Client: My target is a DUF6922 domain-containing protein from Pseudomonadota, possibly just one domain of it: MESVISSGIRPLFWDVDADRIDLVRNSDFVISRILEWTTPAALDWLEAHYSASRILEVNRSSRSISRRSRDFWNLWYGAAP

The starting design is a 92-residue minibinder: SLEELIVAEVMDFAEKTFGGNKDILKEVKKEGLKEVKKKAKKLKSSSDEDKEEILVEIFMLFFELFAEVRGKASKKDFKKLFSDLDDILEKQ

A model of the two together, with the target as the first chain:
Amino acid sequence: MESVISSGIRPLFWDVDADRIDLVRNSDFVISRILEWTTPAALDWLEAHYSASRILEVNRSSRSISRRSRDFWNLWYGAAP
Amino acid sequence: SLEELIVAEVMDFAEKTFGGNKDILKEVKKEGLKEVKKKAKKLKSSSDEDKEEILVEIFMLFFELFAEVRGKASKKDFKKLFSDLDDILEKQ
């Protein structure tokens, strides 16, 4: 069975069955989690699987992302503060 | 110590990234070193989970400094810094 969530980032999804995560249906959740709890592996994975515009959309709208993280990712992706 | 290893890695990155401009390098070393040392000092009194958060804070602060001083590094370079810092933490 091919896991969509790689073994290197599965610890970020401690509260759900990572094998049941759907990258399309659950994209808001997956993106939000990585933006708030980022690691080098998680960031690489995130950018390999989602566009910058989709990531920024979630960064703007998600209730799961702290203000500190939201401000950083706006800077990282070059959106105006 | 872990503090010393983290500071050394950040300074090595600064030399490689900003070495082509003495004025930028001097300011990055002064401002970046001060903030990195402040964060790195917390590492010795922190849990393993808190150490990971501190490392992320160091990465974020240094990238924010880059944006402020218009350094020449790419996001790829900063991702490598992030990975190298994480490797140091994993080996302690």

How does it sit?

Consultant: Every structure and binding effect here comes from computation, not measurement. The binder uses its third and fourth helices. On the third, F59, M60, F63 and A67 cover a hydrophobic patch formed by target F72, L75 and W76, while E64 makes a salt bridge with target R68. On the fourth, K75 and F78 meet target W76, K79 pairs with target D44 and E47, and F82 and D86 lie by target P40.

Client: What happens with F63→Y, E64→V and K79→Y?

Consultant: They are predicted to diminish binding sharply, leaving no reliable placement on the target. In the parent sequence, F63 touches target F72, L75 and W76, where a new hydroxyl may be unwelcome. The other swaps remove the charges that pair with target R68, D44 and E47. Any of these could contribute, and none is kept.

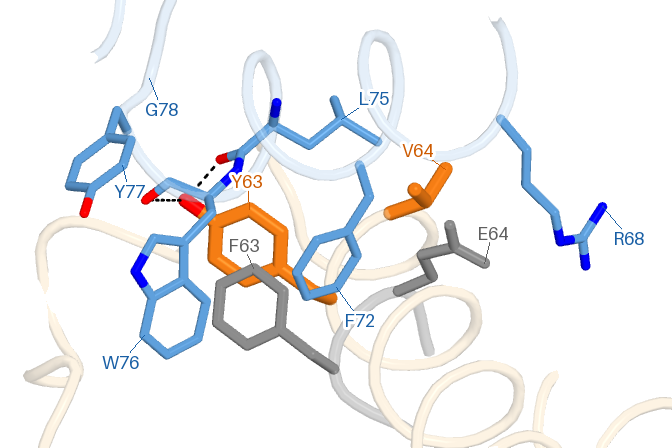
Binder swaps F63→Y and E64→V near target R68, F72, L75 and W76, with old side chains gray, new ones orange and target residues blue. The close-ups each come from a single predicted structure, whose polar contacts are dashed; some don't hold up in repeat predictions, and the text doesn't count them.

Client: What about M60→F, L61→T and F63→V?

Consultant: This candidate is expected to help and becomes the parent sequence. M60 touches target R68 and F72; F60 keeps those and reaches T38 and W73 too, plausibly because a broad ring suits this aromatic surface. The smaller V63 retains target F72 and W76 but gives up L75. Position 61 only grazes target R68 either way, while binder E57 gains a salt bridge to it. The swaps share the credit.

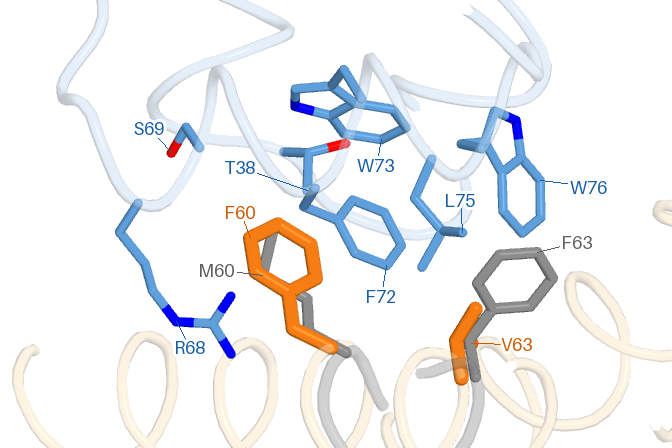
M60→F and F63→V beside target R68, F72, W73 and W76.

Client: And E64→L with F82→T?

Consultant: The pair is expected to hurt badly, with no dependable pose, so the parent sequence stays. Leucine cannot replace E64's salt bridge to target R68, and threonine is probably too small to cover target T38, T39 and P40 as F82 does.

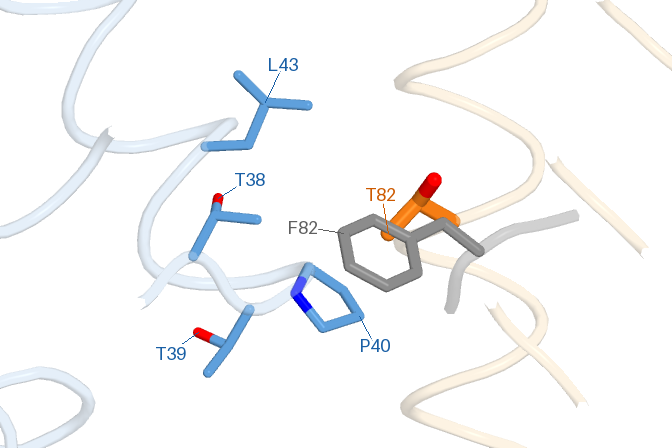
F82→T beside target T38, T39 and P40.

Client: How do V56→H, K75→D and S83→Y fare?

Consultant: Predicted binding diminishes greatly, the placement becomes uncertain, and they are dropped. In the parent sequence, V56 rests against target T38, K75 against W76, and S83 just brushes P40. Bulkier residues at 56 and 83 may crowd the interface, while aspartate shortens position 75 and reverses its charge.

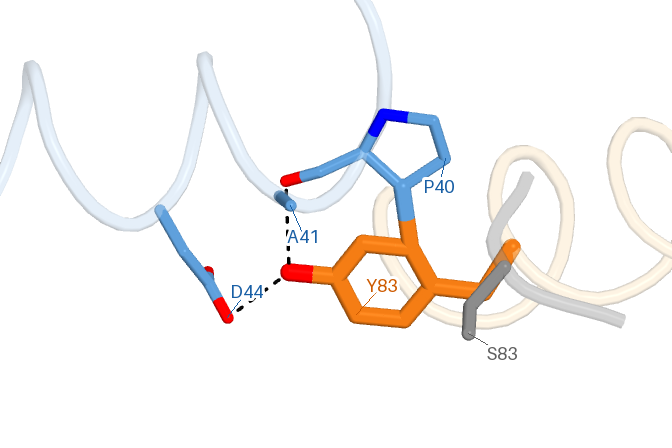
S83→Y near target P40, A41 and D44.

Client: What do T61→Y and A67→M do?

Consultant: They are expected to hurt considerably and are set aside. Y61 grazes target R68, just as threonine does. M67 keeps alanine's contact with target L75 and adds A79, but binder E57 loses its salt bridge to R68 and F60 loses target T38. The extra bulk may shift the helix, costing more than it gains.

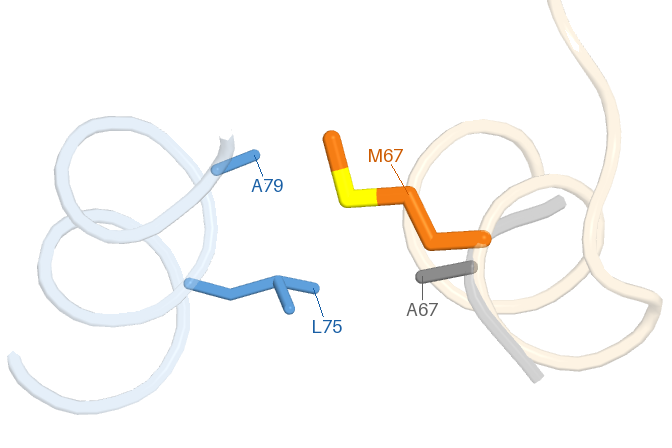
A67→M beside target L75 and A79.

Client: Suppose the swaps are E53→K and V56→Q?

Consultant: These are predicted to boost binding, and both enter the parent sequence. E53 only leans on target W37. K53 keeps that contact and adds a salt bridge and a backbone hydrogen bond with target E36, so a positive charge seems to suit this loop. Q56 preserves valine's contact with target T38, and its amide hydrogen-bonds to the backbone of E36 and T38. Nearby, binder F60 trades target T38 for S69, F59 gains L43, and E64 gains F72.

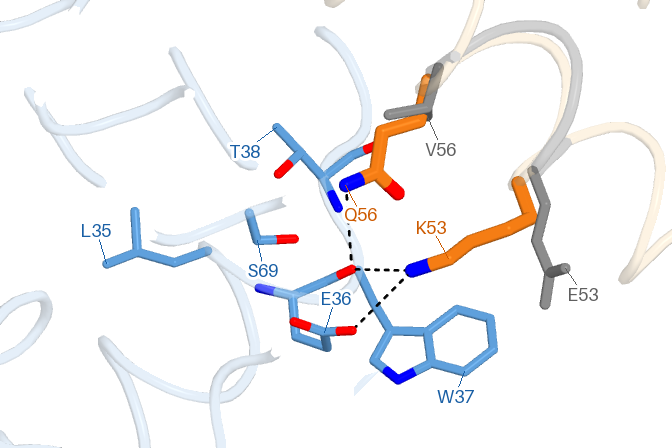
V56→Q and E53→K beside target E36, W37 and T38.

Client: What about F59→I, F60→Y and V63→E?

Consultant: A large loss of binding is predicted, with no trustworthy pose, so they are discarded. All three parent residues touch target F72, with F59 and V63 also meeting W76 and F60 meeting W73. The swaps bring a smaller side chain, a hydroxyl and a charge to this oily patch, which probably favors close, nonpolar contact.

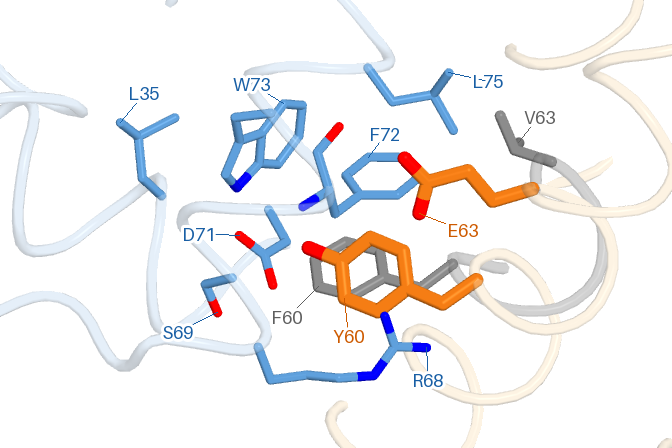
F60→Y and V63→E near target R68, F72, W73 and L75.

Client: And F60→Q plus K79→R?

Consultant: This candidate is expected to hurt severely, has no settled placement, and is not kept. Glutamine takes away the ring lying against target F72 and W73. Arginine preserves the charge that K79 offers target D44 and E47, though its wider tip may fit differently. The lost ring seems the likelier cause, but neither swap appears alone.

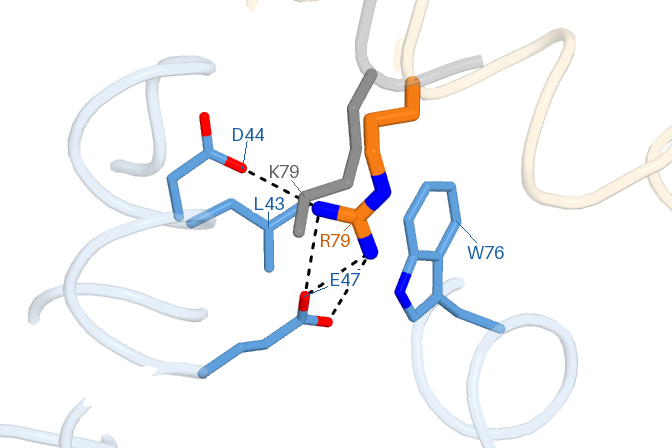
K79→R beside target L43, D44, E47 and W76.

Client: How about E52→D and E64→Q?

Consultant: They are predicted to diminish binding steeply, so the parent sequence stands. Shortening position 52 removes only a faint touch on target T39. Q64 still lies against target F72 and L75 but loses the salt bridge to R68. Since glutamine has nearly glutamate's shape, this suggests that the charge itself matters.

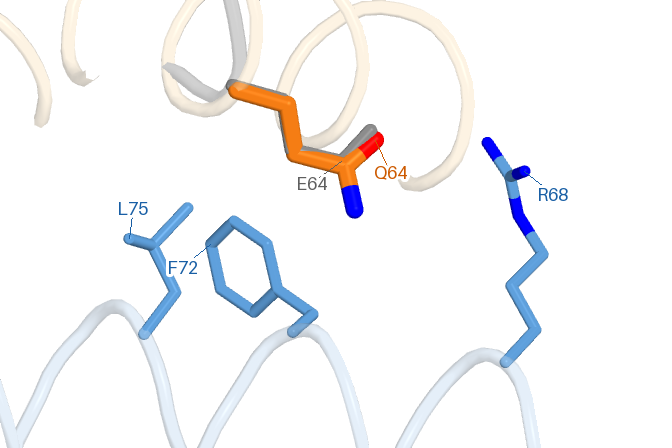
E64→Q beside target R68, F72 and L75.

Client: What comes of T17→M, E49→M and E52→I?

Consultant: The set is expected to help and is carried forward. E49 has no lasting target contact, whereas M49 lies against target W14 and W37. E52 merely skims target T39, while I52 nestles against both it and W37. Nonpolar side chains probably cover these tryptophans better than glutamates do. Position 17 stays off the interface, and its share is unknown.

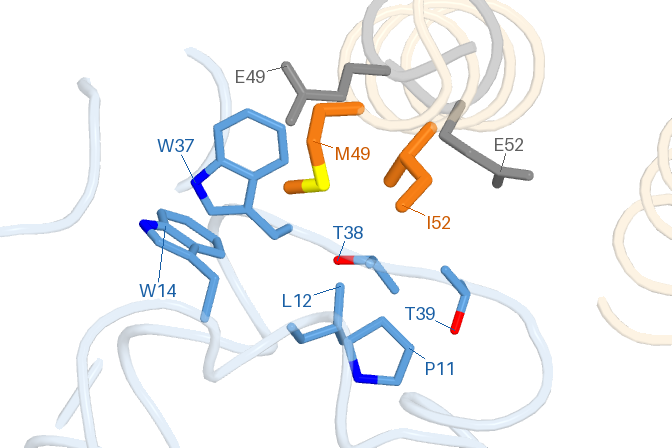
E52→I and E49→M near target W14, W37 and T39.

Client: And F18→L with E27→L?

Consultant: Binding gets a predicted boost, and this candidate becomes the parent sequence. These positions, on the binder's first and second helices, make no consistent target contact before or after, so the interface contacts don't explain the gain.

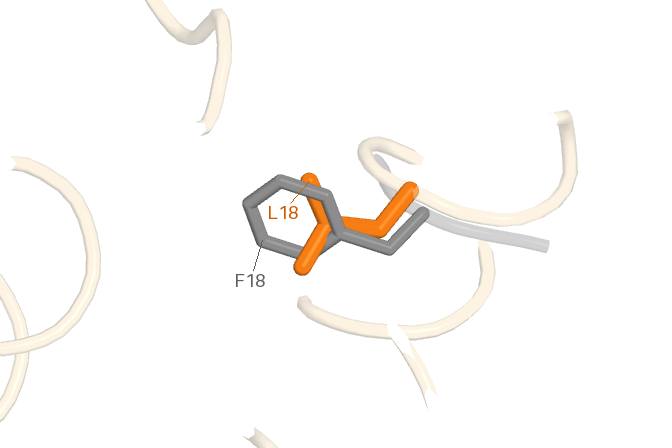
F18→L, with no target residue close enough to be drawn.

Client: What about K53→M, E64→R and F82→L?

Consultant: They are expected to hurt heavily and are rejected. M53 keeps target W37 but loses both bonds to E36. R64 retains only target L75 and puts a positive charge near R68, which loses its salt bridges to binder positions 64 and 57. L82 holds target P40 but lets go of T38 and T39. A new contact between binder S83 and P40 apparently cannot compensate.

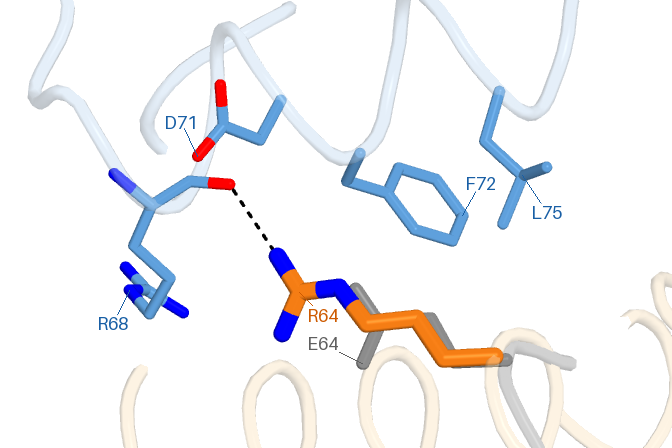
E64→R near target R68, F72 and L75.

Client: How do I24→T and E57→N turn out?

Consultant: Predicted binding is essentially unchanged, and the parent sequence is retained. Position 24 is off the interface either way. N57 gives up the salt bridge and only brushes target R68, but binder T61 gains a hydrogen bond to that arginine. With E64 still present, the charge at 57 appears replaceable.

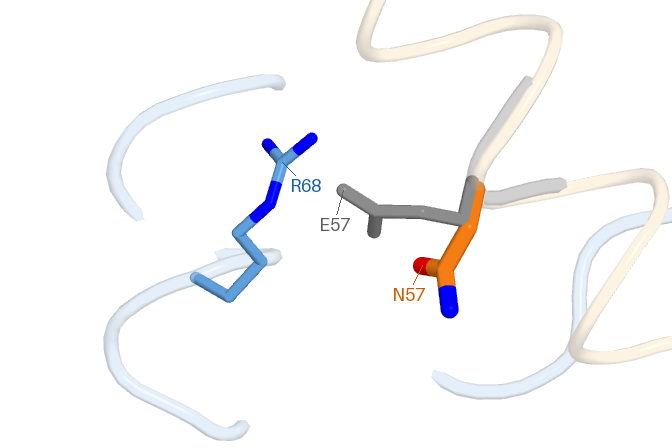
E57→N beside target R68.

Client: And F60→K, S83→N and D86→V?

Consultant: These are predicted to diminish binding drastically, with no credible pose, and are left behind. Lysine replaces the ring against target F72 and W73 with a charge that R68 may repel. S83 and D86 both lie near target P40, the former only lightly touching, and their part in the loss cannot be separated.

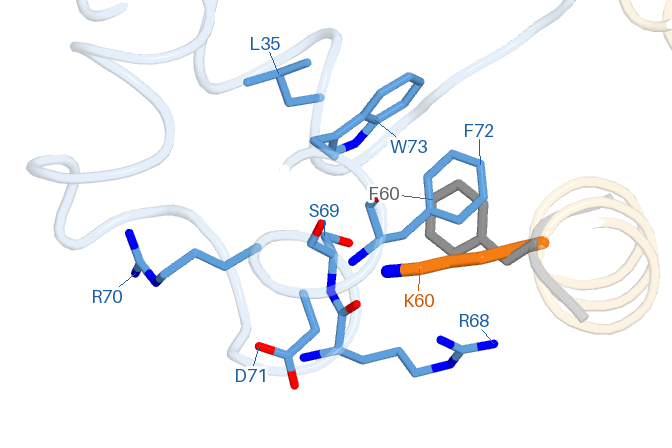
F60→K near target R68, S69, F72 and W73.

Client: What happens with M49→S, K53→D and E64→D?

Consultant: The combination is expected to hurt greatly and yields no reliable placement, so nothing carries over. Serine is probably too small to cover target W14 and W37 as M49 does. D53 puts a negative charge where lysine pairs with target E36. D64 keeps its charge but may be too short to pair well with target R68.

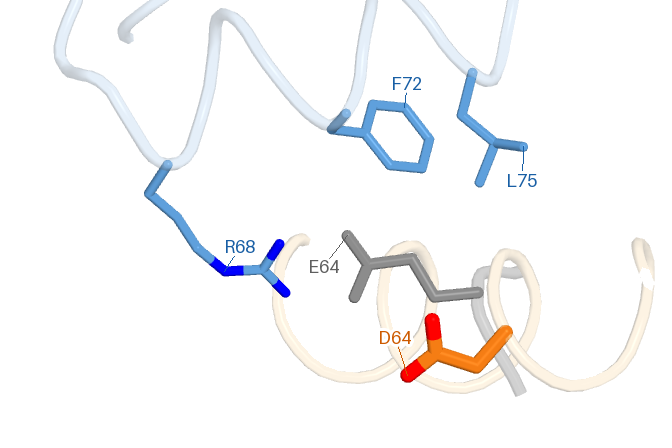
E64→D near target R68, F72 and L75.

Client: What about E57→M, E64→D and K79→V?

Consultant: Predicted binding diminishes markedly, again without a dependable pose, and the parent sequence holds. Of the glutamates pairing with target R68, one loses its charge and the other is shortened. Valine also removes K79's ability to pair with target D44 and E47, so both charged sites probably suffer.

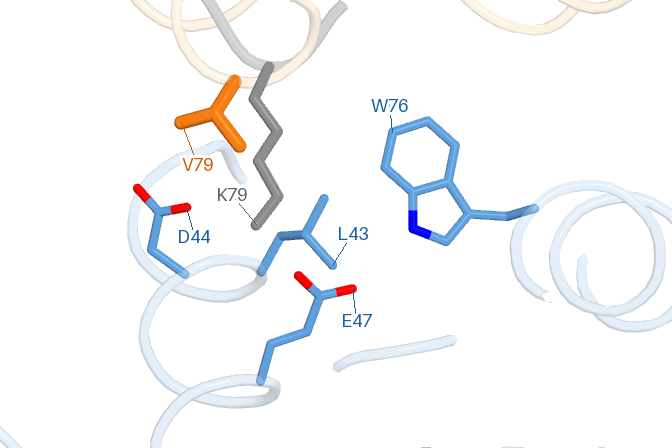
K79→V near target L43, D44, E47 and W76.

Client: And A67→R, F78→W and D86→R?

Consultant: They are expected to hurt substantially, leave the placement unresolved, and are not adopted. The parent residues touch target L75, W76 and P40, respectively. Each replacement is larger, and two bring positive charges beside nonpolar residues, so crowding or poorly matched charge may be responsible.

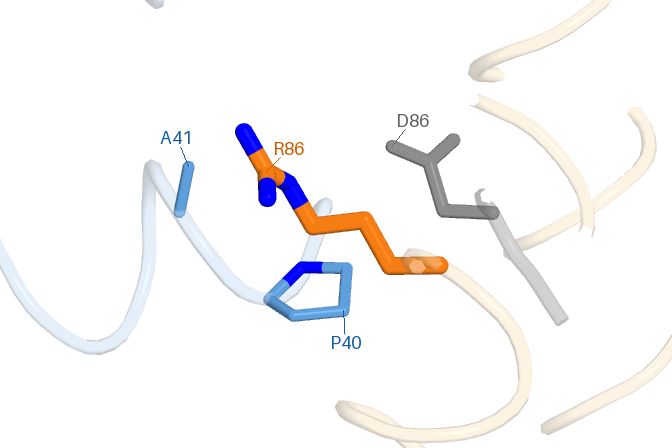
D86→R near target P40 and A41.

Client: Which design comes out best overall?

Consultant: The parent sequence formed by adding F18→L and E27→L. It also carries T17→M, E49→M, E52→I, E53→K, V56→Q, M60→F, L61→T and F63→V. It is predicted to bind far better than the start, with a confidently modelled interface.

Its sequence is: SLEELIVAEVMDFAEKMLGGNKDILKLVKKEGLKEVKKKAKKLKSSSDMDKIKILQEIFFTFVELFAEVRGKASKKDFKKLFSDLDDILEKQ

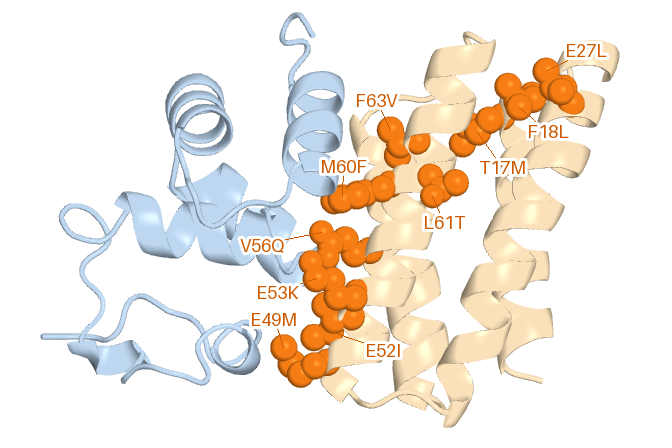
The final complex, with the target pale blue, the binder pale orange and side chains that differ from the start as orange spheres.

Client: So what does this target want from a binder?

Consultant: The predictions favor a hydrophobic center over target F72, W73, L75 and W76, supplied by binder F59, F60 and F78, with compact V63 and A67. Around it they favor matched charges: E64 for target R68, K79 for D44 and E47, and K53 for E36. Along the target's loops, they favor nonpolar M49 and I52 by the tryptophans, Q56 for backbone hydrogen bonding, and F82 across T38, T39 and P40.

They disfavor polar or charged residues at binder positions 60 and 63, long side chains at 67 and smaller ones at 82. Every candidate replacing E64 or K79 is predicted to bind far worse, whereas E57 looks more negotiable. Since the swaps all come in groups, each single-position preference remains an inference.